A valine flanked by glycines sits on a loop at one edge of this site, next to a pair of helices that offer a mix of hydrophobic and charged side chains. The target is a bacterial 2-amino-4-hydroxy-6-hydroxymethyldihydropteridine pyrophosphokinase, an enzyme of folate synthesis, and the binder is a 91-residue minibinder.

Target sequence: MNTVIIGVGSNIDAERNVSVAKRMLGEKLRVLGESKFVRTKPIGSREQQDFLNGSLLIETRLGCKQLKTLLKGVEVSLGRGVGEDRYGPRKMDLDILVWNGEIVDPDVYERGFLRRSVIELCPELEKTLKEGRGAV

Starting binder: SSEFAKEMAQIFKNRMLQYARAVDNDFDDPDLGGPENFPSEGDALDKIIENLDAMDFAFNFLKSPSVSKEEYEEVKEAYETAKAKALKRKQ

The two are predicted to dock like this:
């Protein structure tokens, strides 16, 4: 049995896409908890479509590769909308952030909204994240 | 619920039909970013096949009692059509 934190983000029809993604994941995974979802500014310049970002704490018997395959299937299903804007980002992002208590996505250290959502779901990681790196 | 499962069927079907159209339109599809974003036609076809394979989980989800046999078969037909087009063109 594996305990995983999954980052969820979208910047196109974000409330609907996040809602659908959470429901798809809940049909296949046991959701133990959900962080607050927040709006964040897109990195870079272009469009000001804010991201809606949050994280899920889940439990699964799937291995890491199998879970990545499932997450890719959900991302592909909810990928680019029918809009014609070729230059703006438009996607559902599902990322494995923490695997059995280990931080596996370095963005958790670098992005405040990810760090906060991980600490909300797994408070014991706060010390690790405040020190700013995987300790060794 | 039954309404969500029907929404899912439509989402999967529409996505699979988009990939079928991308093959027919020489990969000029907004989701793929056009043919200039791939080193070769073979790479574009490989990506489409990979994405279709990633959606294979959908059929286990759509075996829900809330999804009619007709709705399920429509998604299956869209998937098989898109995959057959991509494989045929790759040969």
């Amino acid at each position: 049995m594996n305990t995983v934190i999954i980052g969820v983000g979208s910047n196109i029809d974000a409330e609907r896409n996040v809602s659908v993604a959470k429901r798809m994941l809940g049909e296949k995974l046991r959701v133990l908890g959900e962080s607050k979802f927040v709006r964040t500014k897109p990195i870079g310049s272009r469009e000001q479509q804010d991201f809606l970002n949050g994280s899920l704490l889940i439990e699964t018997r799937l291995g890491c590769k199998q879970l990545k395959t499932l997450l890719k299937g959900v991302e592909v299903s909810l990928g680019r909308g029918v809009g014609e804007d070729r230059y703006g980002p438009r996607k559902m992002d599902l990322d494995i952030l923490v695997w059995n208590g280990e931080i596996v996505d370095p963005d958790v250290y670098e992005r405040g909204f990810l760090r906060r959502s991980v600490i909300e779901l797994c408070p014991e990681l706060e010390k690790t994240l405040k020190e700013g790196r995987g300790a060794v | 619920s039954s309404e969500f499962a029907k929404e899912m069927a439509q989402i999967f079907k529409n996505r699979m039909l988009q990939y079928a159209r991308a093959v027919d339109n020489d990969f000029d599809d907004p989701d793929l970013g056009g043919p200039e974003n791939f080193p070769s036609e073979g790479d574009a076809l490989d990506k489409i096949i990979e994405n279709l394979d990633a959606m294979d989980f959908a059929f286990n989800f759509l075996k829900s009692p809330s999804v009619s046999k007709e709705e399920y078969e429509e998604v299956k037909e869209a998937y098989e059509t898109a995959k057959a087009k991509a494989l045929k063109r790759k040969q």

All structures here are computed, and so is every verdict on whether binding goes up, goes down or holds steady. Each mutant is built on and compared with the reference, meaning the best design up to that point.

In the starting model, the binder's first helix lays F4 against target V20 and R23, and M8 and F12 against target M24, while its R15 hydrogen-bonds to the target backbone at V76 and R80. The second helix runs along target L70 to S77, with binder E50 forming a salt bridge to target K72.

The first mutant is A22Y, in the binder's first helix, where the alanine has no steady contact with the target. The result is a large predicted gain, and this becomes the reference. Y22 packs on target V82, the valine between the glycines, and binder Y19 shifts from target V76 onto V82 as well. Binder R15 also picks up a hydrogen bond to the backbone of target S77. The aromatic ring probably helps by covering a hydrophobic side chain that alanine is too short to reach.

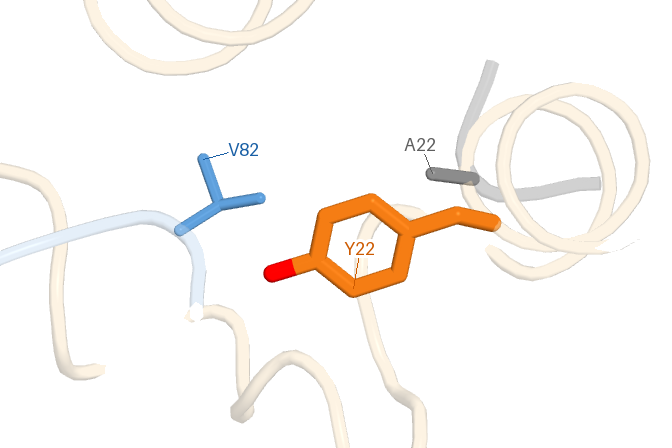
A22Y beside target V82, with the old side chain in gray, the new one in orange and the target in blue. Each close-up shows one of several predicted models, with close polar atoms joined by dashes; the discussion ignores those that don't recur across predictions.

N51H changes an asparagine in the binder's second helix that rests against target V76. Binding is predicted to weaken sharply. The histidine touches both V76 and V82, but binder R15 loses its hydrogen bond to target S77. This spot may need a compact, polar side chain for the neighboring contacts to settle.

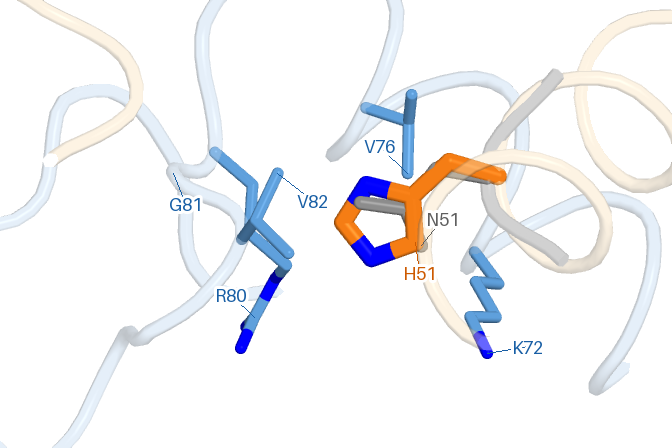
N51H with target K72, V76, R80, G81 and V82.

Y22S puts a small polar residue in place of the binder tyrosine that packs on target V82. This one is a predicted loss. Serine makes no steady contact, binder Y19 returns to target V76, and the bond from binder R15 to target S77 disappears. The interface largely reverts to its alanine arrangement, which suggests that the ring's reach matters more than simply having a hydroxyl.

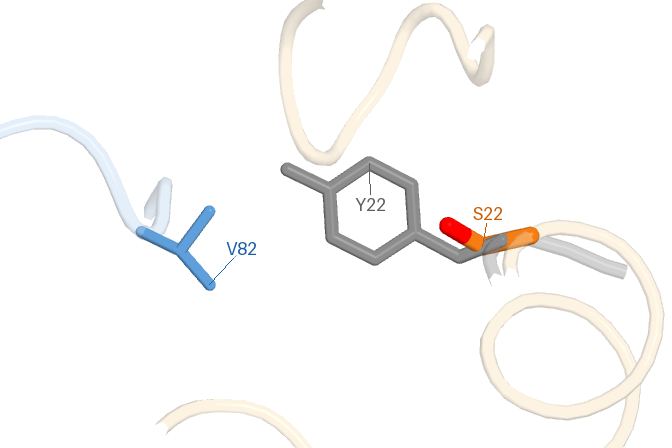
Y22S with target V82.

F61Y adds a hydroxyl to a ring in the binder's second helix that lies on target M24, E27 and K28. Predicted binding is essentially unchanged, so the phenylalanine stays. The tyrosine hydrogen-bonds to the backbone of M24 and still packs on M24 and E27, but no longer on K28. The new bond may only repay the lost packing and the cost of taking a hydroxyl out of water.

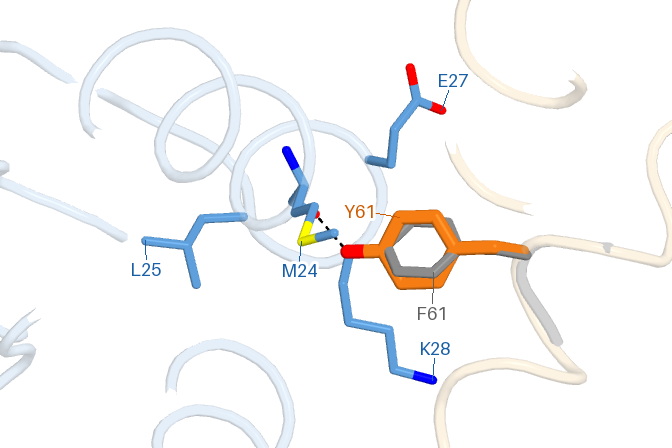
F61Y with target M24, L25, E27 and K28.

In the binder's first helix, M8F replaces a methionine that packs on target M24. A large predicted loss follows. The phenylalanine still reaches M24, but binder F12 comes off target M24 and S77, and binder R15 trades its bond to S77 for the backbone of target G79 and R80. A rigid ring seems to displace its neighbors where a flexible methionine fits among them.

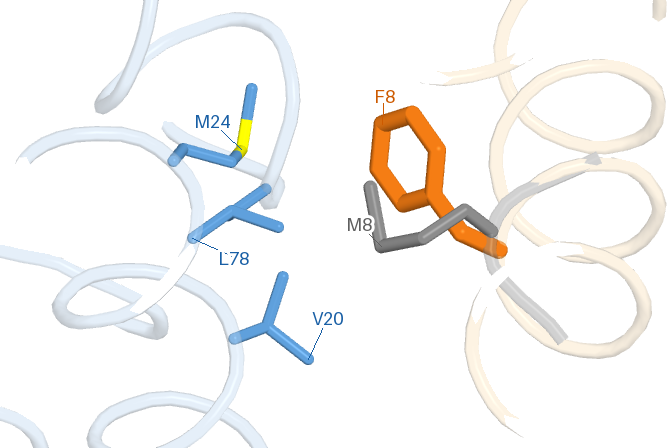
M8F with target V20, M24 and L78, the old binder laid onto the new pose.

N51F tries an aromatic hydrocarbon in place of the binder asparagine on target V76. It is predicted to weaken binding greatly. The ring packs on target V76, R80 and V82, yet binder L32 loses both its packing and its backbone hydrogen bond with V82, and binder R15 lets go of target S77. The added bulk probably pries the target loop away from its other partners.

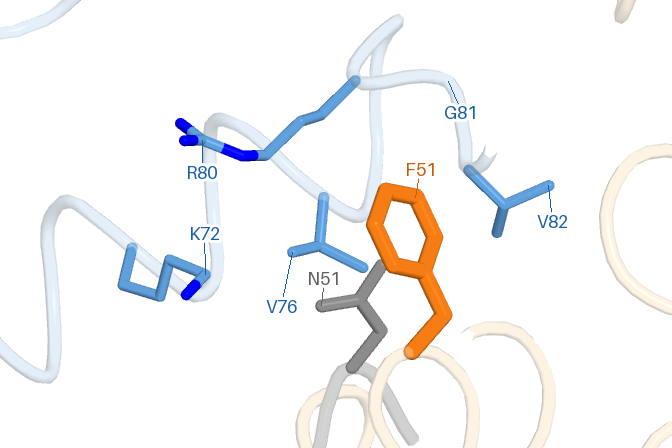
N51F with target K72, V76, R80, G81 and V82.

The next mutant combines L32A and N51Y. L32, in the binder loop between the first two helices, packs on target V82 and pairs with it backbone to backbone, while N51 rests on target V76. Together they give a steep predicted loss. A32 touches target G83 instead of holding V82, Y51 spreads over target K72, V76, R80 and V82, and the bond from binder R15 to target S77 goes again. Either mutation could be responsible, though the result matches the other rings at position 51.

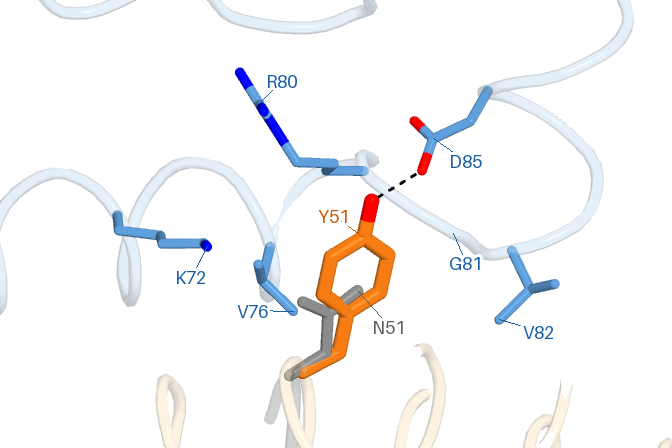
N51Y with target K72, V76, R80, G81, V82 and D85.

K47H and M55K arrive together in the binder's second helix. K47 only grazes target V82 and G83, whereas M55 packs on target V76 and S77. Predicted binding falls a long way, and the model cannot place the binder with confidence, so there are no new contacts to read. Burying a lysine's charge against V76 is a plausible cause, but the pair cannot be separated here.

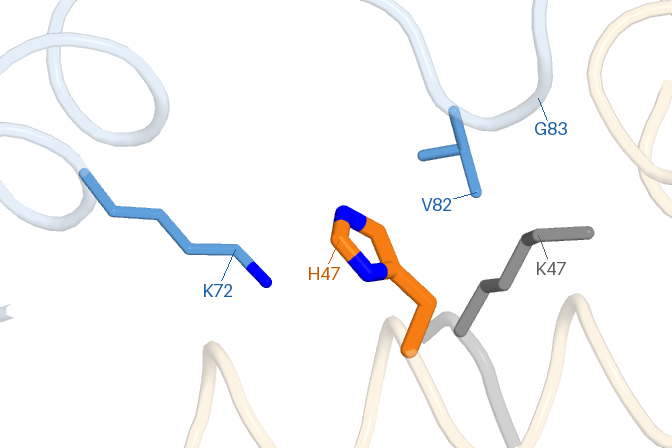
K47H with target K72, V82 and G83, the mutant laid onto the earlier design's pose.

M55D changes that same binder methionine alone, removing its thioether from target V76 and S77. This too is a large predicted loss, with no reliable bound arrangement. Charges of both signs have now fared badly here, the positive one alongside another mutation. The simplest inference is that this patch wants a nonpolar cover.

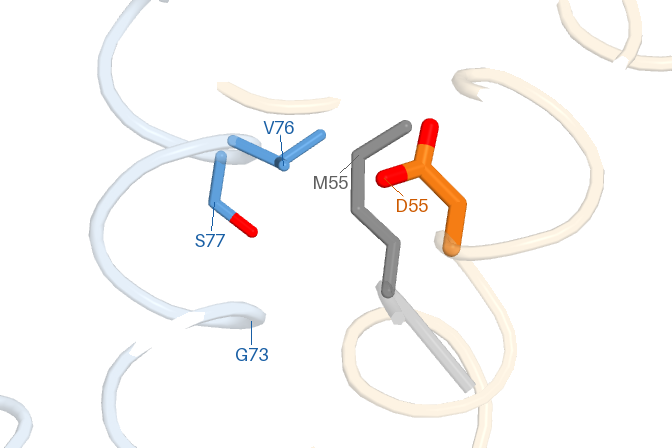
M55D with target G73, V76 and S77.

L32V shortens the binder loop leucine that packs on target V82 and bonds to its backbone. The mutation is predicted to weaken binding substantially. Valine keeps both interactions, although binder R15 moves from target S77 to G79 and R80, and binder K47 comes near the like charge of target K72. The local contacts don't explain a loss this big. Perhaps leucine's length and shape help position the loop.

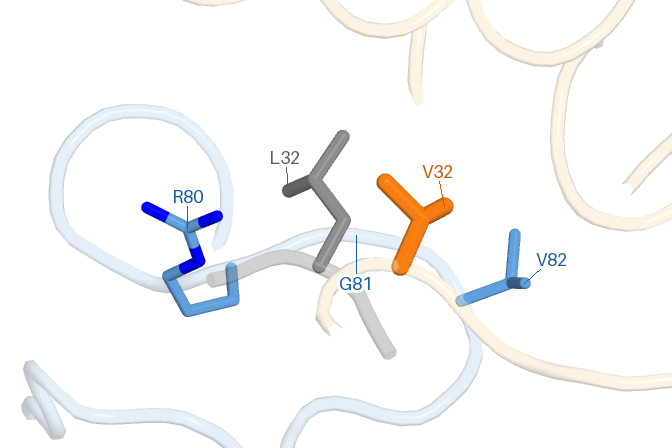
L32V with target R80, G81 and V82.

Next door in the binder loop, D31A removes an aspartate that forms a salt bridge with target K91. The predicted loss is large. Alanine just brushes target G81, and nothing replaces the bridge. An acid here probably matters both as a partner for K91 and because it offsets the positive charge of binder R15 nearby.

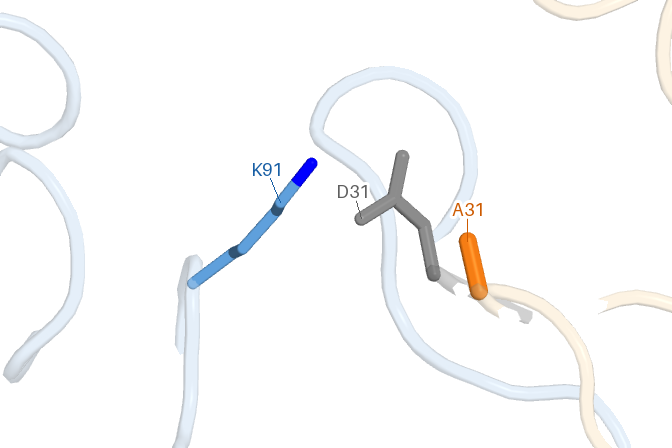
D31A with target K91.

I11V and D31E are made together. Binder I11, in the first helix, lightly touches target R16, V20 and S77, and binder D31 bridges to target K91. The pair is predicted to strengthen binding, and both mutations enter the reference. E31 keeps the salt bridge and also packs on K91, V11 only skims S77, and binder E7 loses a salt bridge with target R16. The longer acid may meet the lysine more comfortably, but neither mutation is tested alone, so the credit stays unassigned.

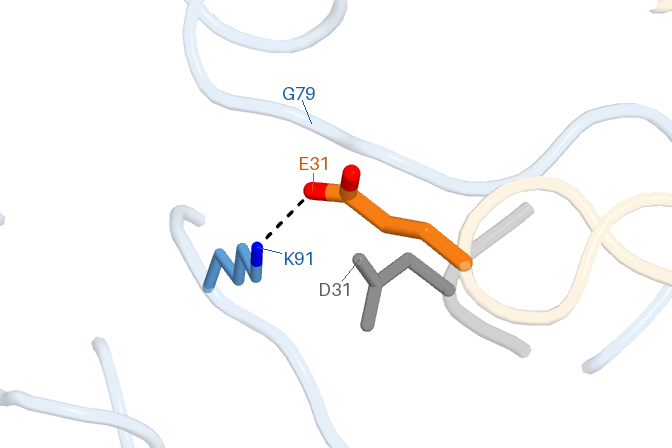
D31E with target G79 and K91.

F57W enlarges a ring in the binder's second helix that sits on target M24, L70, G73 and V74. It comes out as a predicted loss. Tryptophan keeps those contacts, reaches target K28 and hydrogen-bonds to the backbone of G73, so the contacts alone don't account for the result. The larger ring may fit this surface only with some strain.

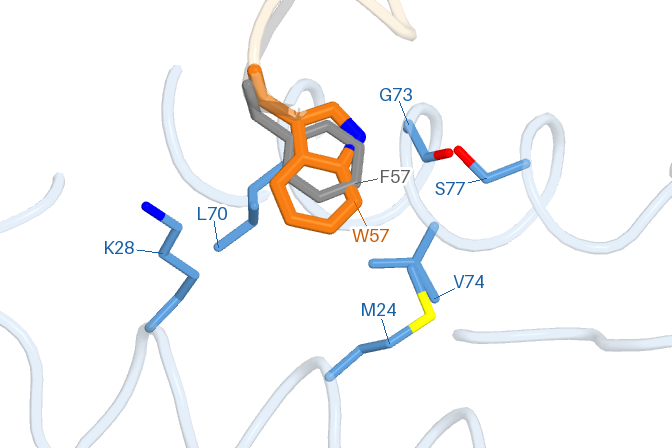
F57W with target M24, K28, L70, G73, V74 and S77.

R15H replaces the binder arginine that hydrogen-bonds to the backbone of target V76 and S77 and packs on S77 and G79. Binding is predicted to weaken drastically, and the model finds no dependable placement. Arginine is well suited to reaching the exposed carbonyls at the end of a helix. Histidine, shorter and mostly neutral, probably cannot do that job.

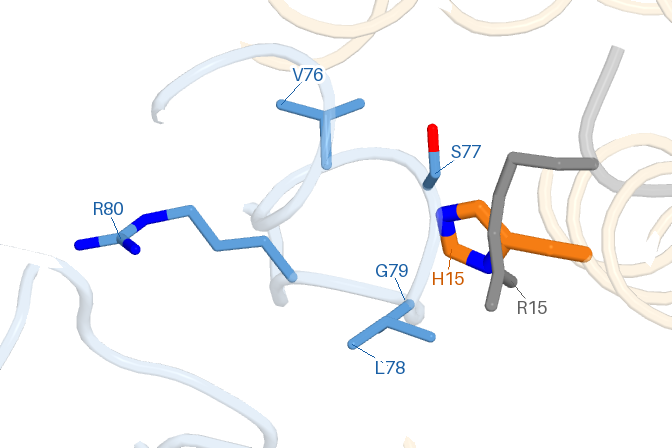
R15H with target V76, S77, L78, G79 and R80.

I48V trims a residue in the binder's second helix that makes only glancing contact with target V82. The prediction is about level, and the isoleucine is kept. Valine grazes V82 in the same way, so the missing methyl group apparently contributes little.

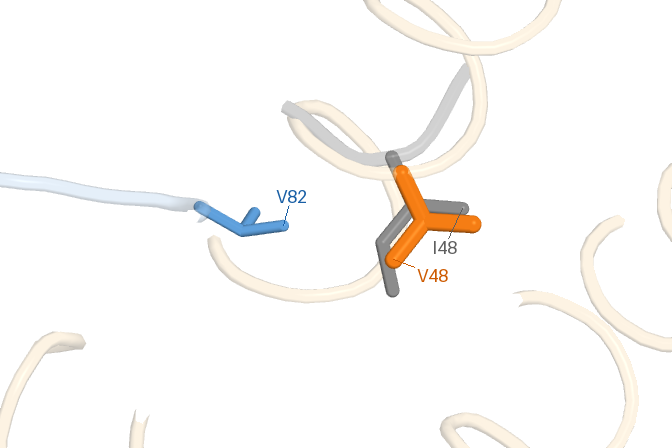
I48V with target V82.

K76L lies in the binder's third helix, where the lysine has no steady contact with the target. The mutant shows a predicted gain and becomes the reference. Leucine makes no steady contact either, but the interface shifts. Binder V11 now packs on target M24 and S77, and binder M55 on target G73, while binder F4 and M8 leave target V20 and binder N37 loses a hydrogen bond to target V82. Any effect is presumably indirect, perhaps through the packing of the binder's own helices.

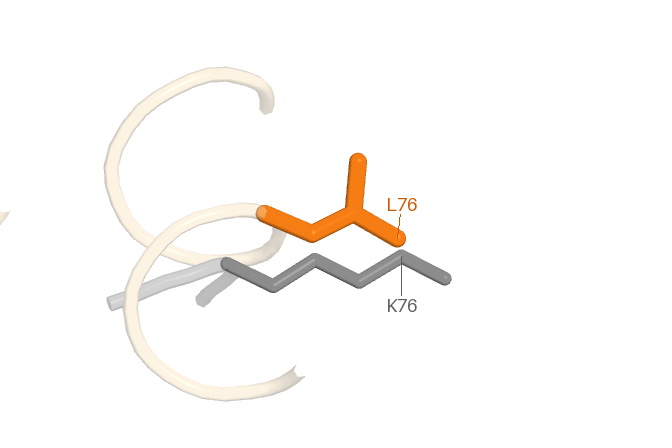
K76L, with no target residue close enough to be drawn.

R15H is tried again on this reference, where the binder arginine still bonds to the backbone of target V76 and S77. Once more the predicted loss is severe and the binder's position is uncertain. The leucine in the third helix evidently does not make up for losing those backbone bonds.

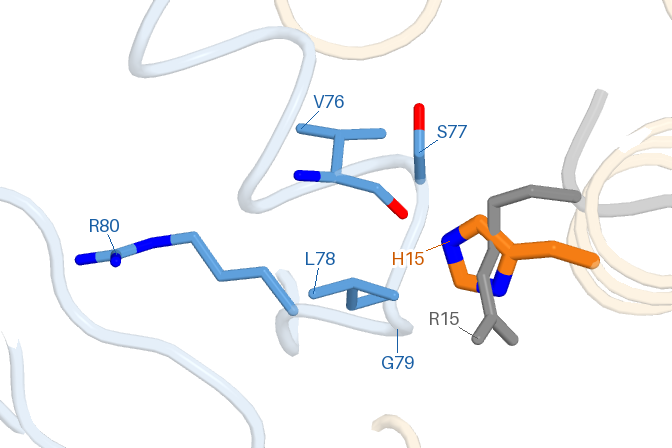
R15H in the K76L background, with target V76, S77, L78, G79 and R80.

S1P changes the binder's N-terminal serine, which lies at the fringe of target R23 and E27. Predicted binding holds steady, and the mutation is not carried forward. Proline has no steady target contact, as might be expected of a loose chain end that contributes little either way.

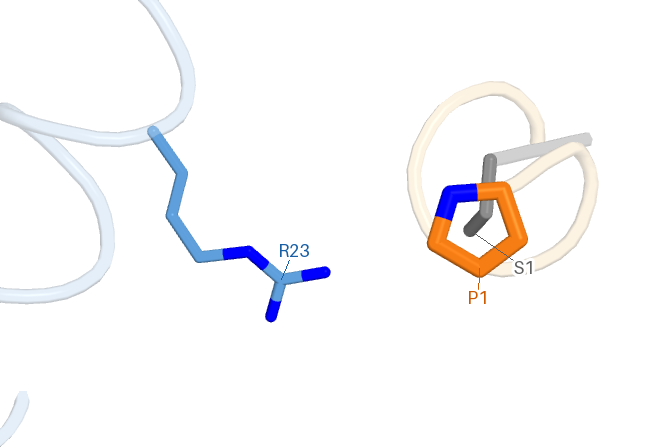
S1P with target R23.

N51L swaps the binder asparagine on target V76 for a nonpolar residue of broadly similar size. It is predicted to weaken binding heavily, and no trustworthy complex emerges. Since leucine fares badly along with the rings, bulk is unlikely to be the whole story. Asparagine's polarity or exact shape probably matters too.

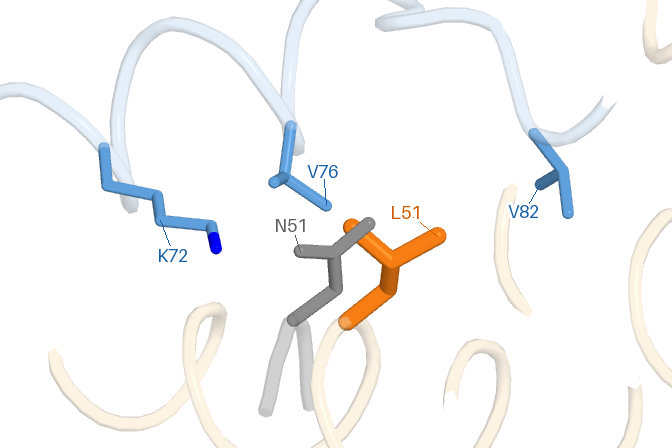
N51L with target K72, V76 and V82.

The best design overall carries I11V, A22Y, D31E and K76L. It has a confidently modelled interface and a large predicted gain over the start.

Final binder: SSEFAKEMAQVFKNRMLQYARYVDNDFDDPELGGPENFPSEGDALDKIIENLDAMDFAFNFLKSPSVSKEEYEEVLEAYETAKAKALKRKQ

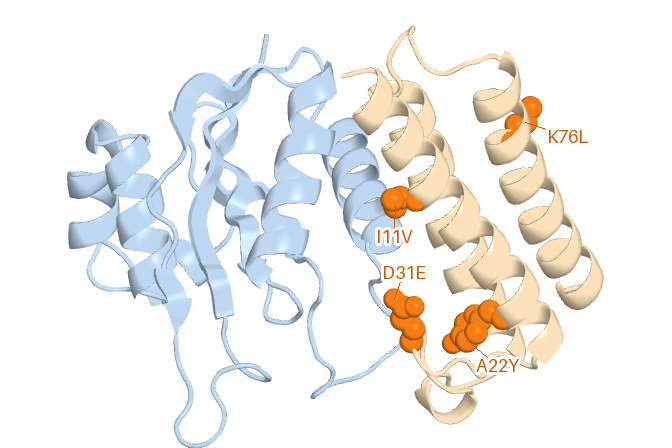
The final complex, with the target in pale blue, the binder in pale orange and the side chains that differ from the start as orange spheres.

For this target, the predictions favor a binder that holds the V82 loop as well as the helices beside it. That means an aromatic at binder position 22 to cover target V82 together with binder Y19 and F38, and a leucine at 32 whose backbone pairs with V82. They also favor an acid at 31 facing target K91, and an arginine at 15 bonding to the backbone of target V76 and S77.

Along the helices, the preference is for nonpolar side chains of the right size: methionine at binder position 8 and phenylalanine at 12 over target M24, methionine at 55 over target V76 and S77, and phenylalanine at 57 near target L70. Binder position 51, against V76, does best as asparagine. Positions 1, 48 and 61 tolerate the modest changes tried, and leucine at 76 is favored despite lying away from the interface.

What the predictions advise against is charge at binder position 55, rings or leucine at 51, bulkier side chains at 8 and 57, smaller ones at 15, 22 and 32, and removing the acid at 31. Be wary of a mutation that adds contacts of its own while disturbing the binder's hold on the backbone of target S77 or V82.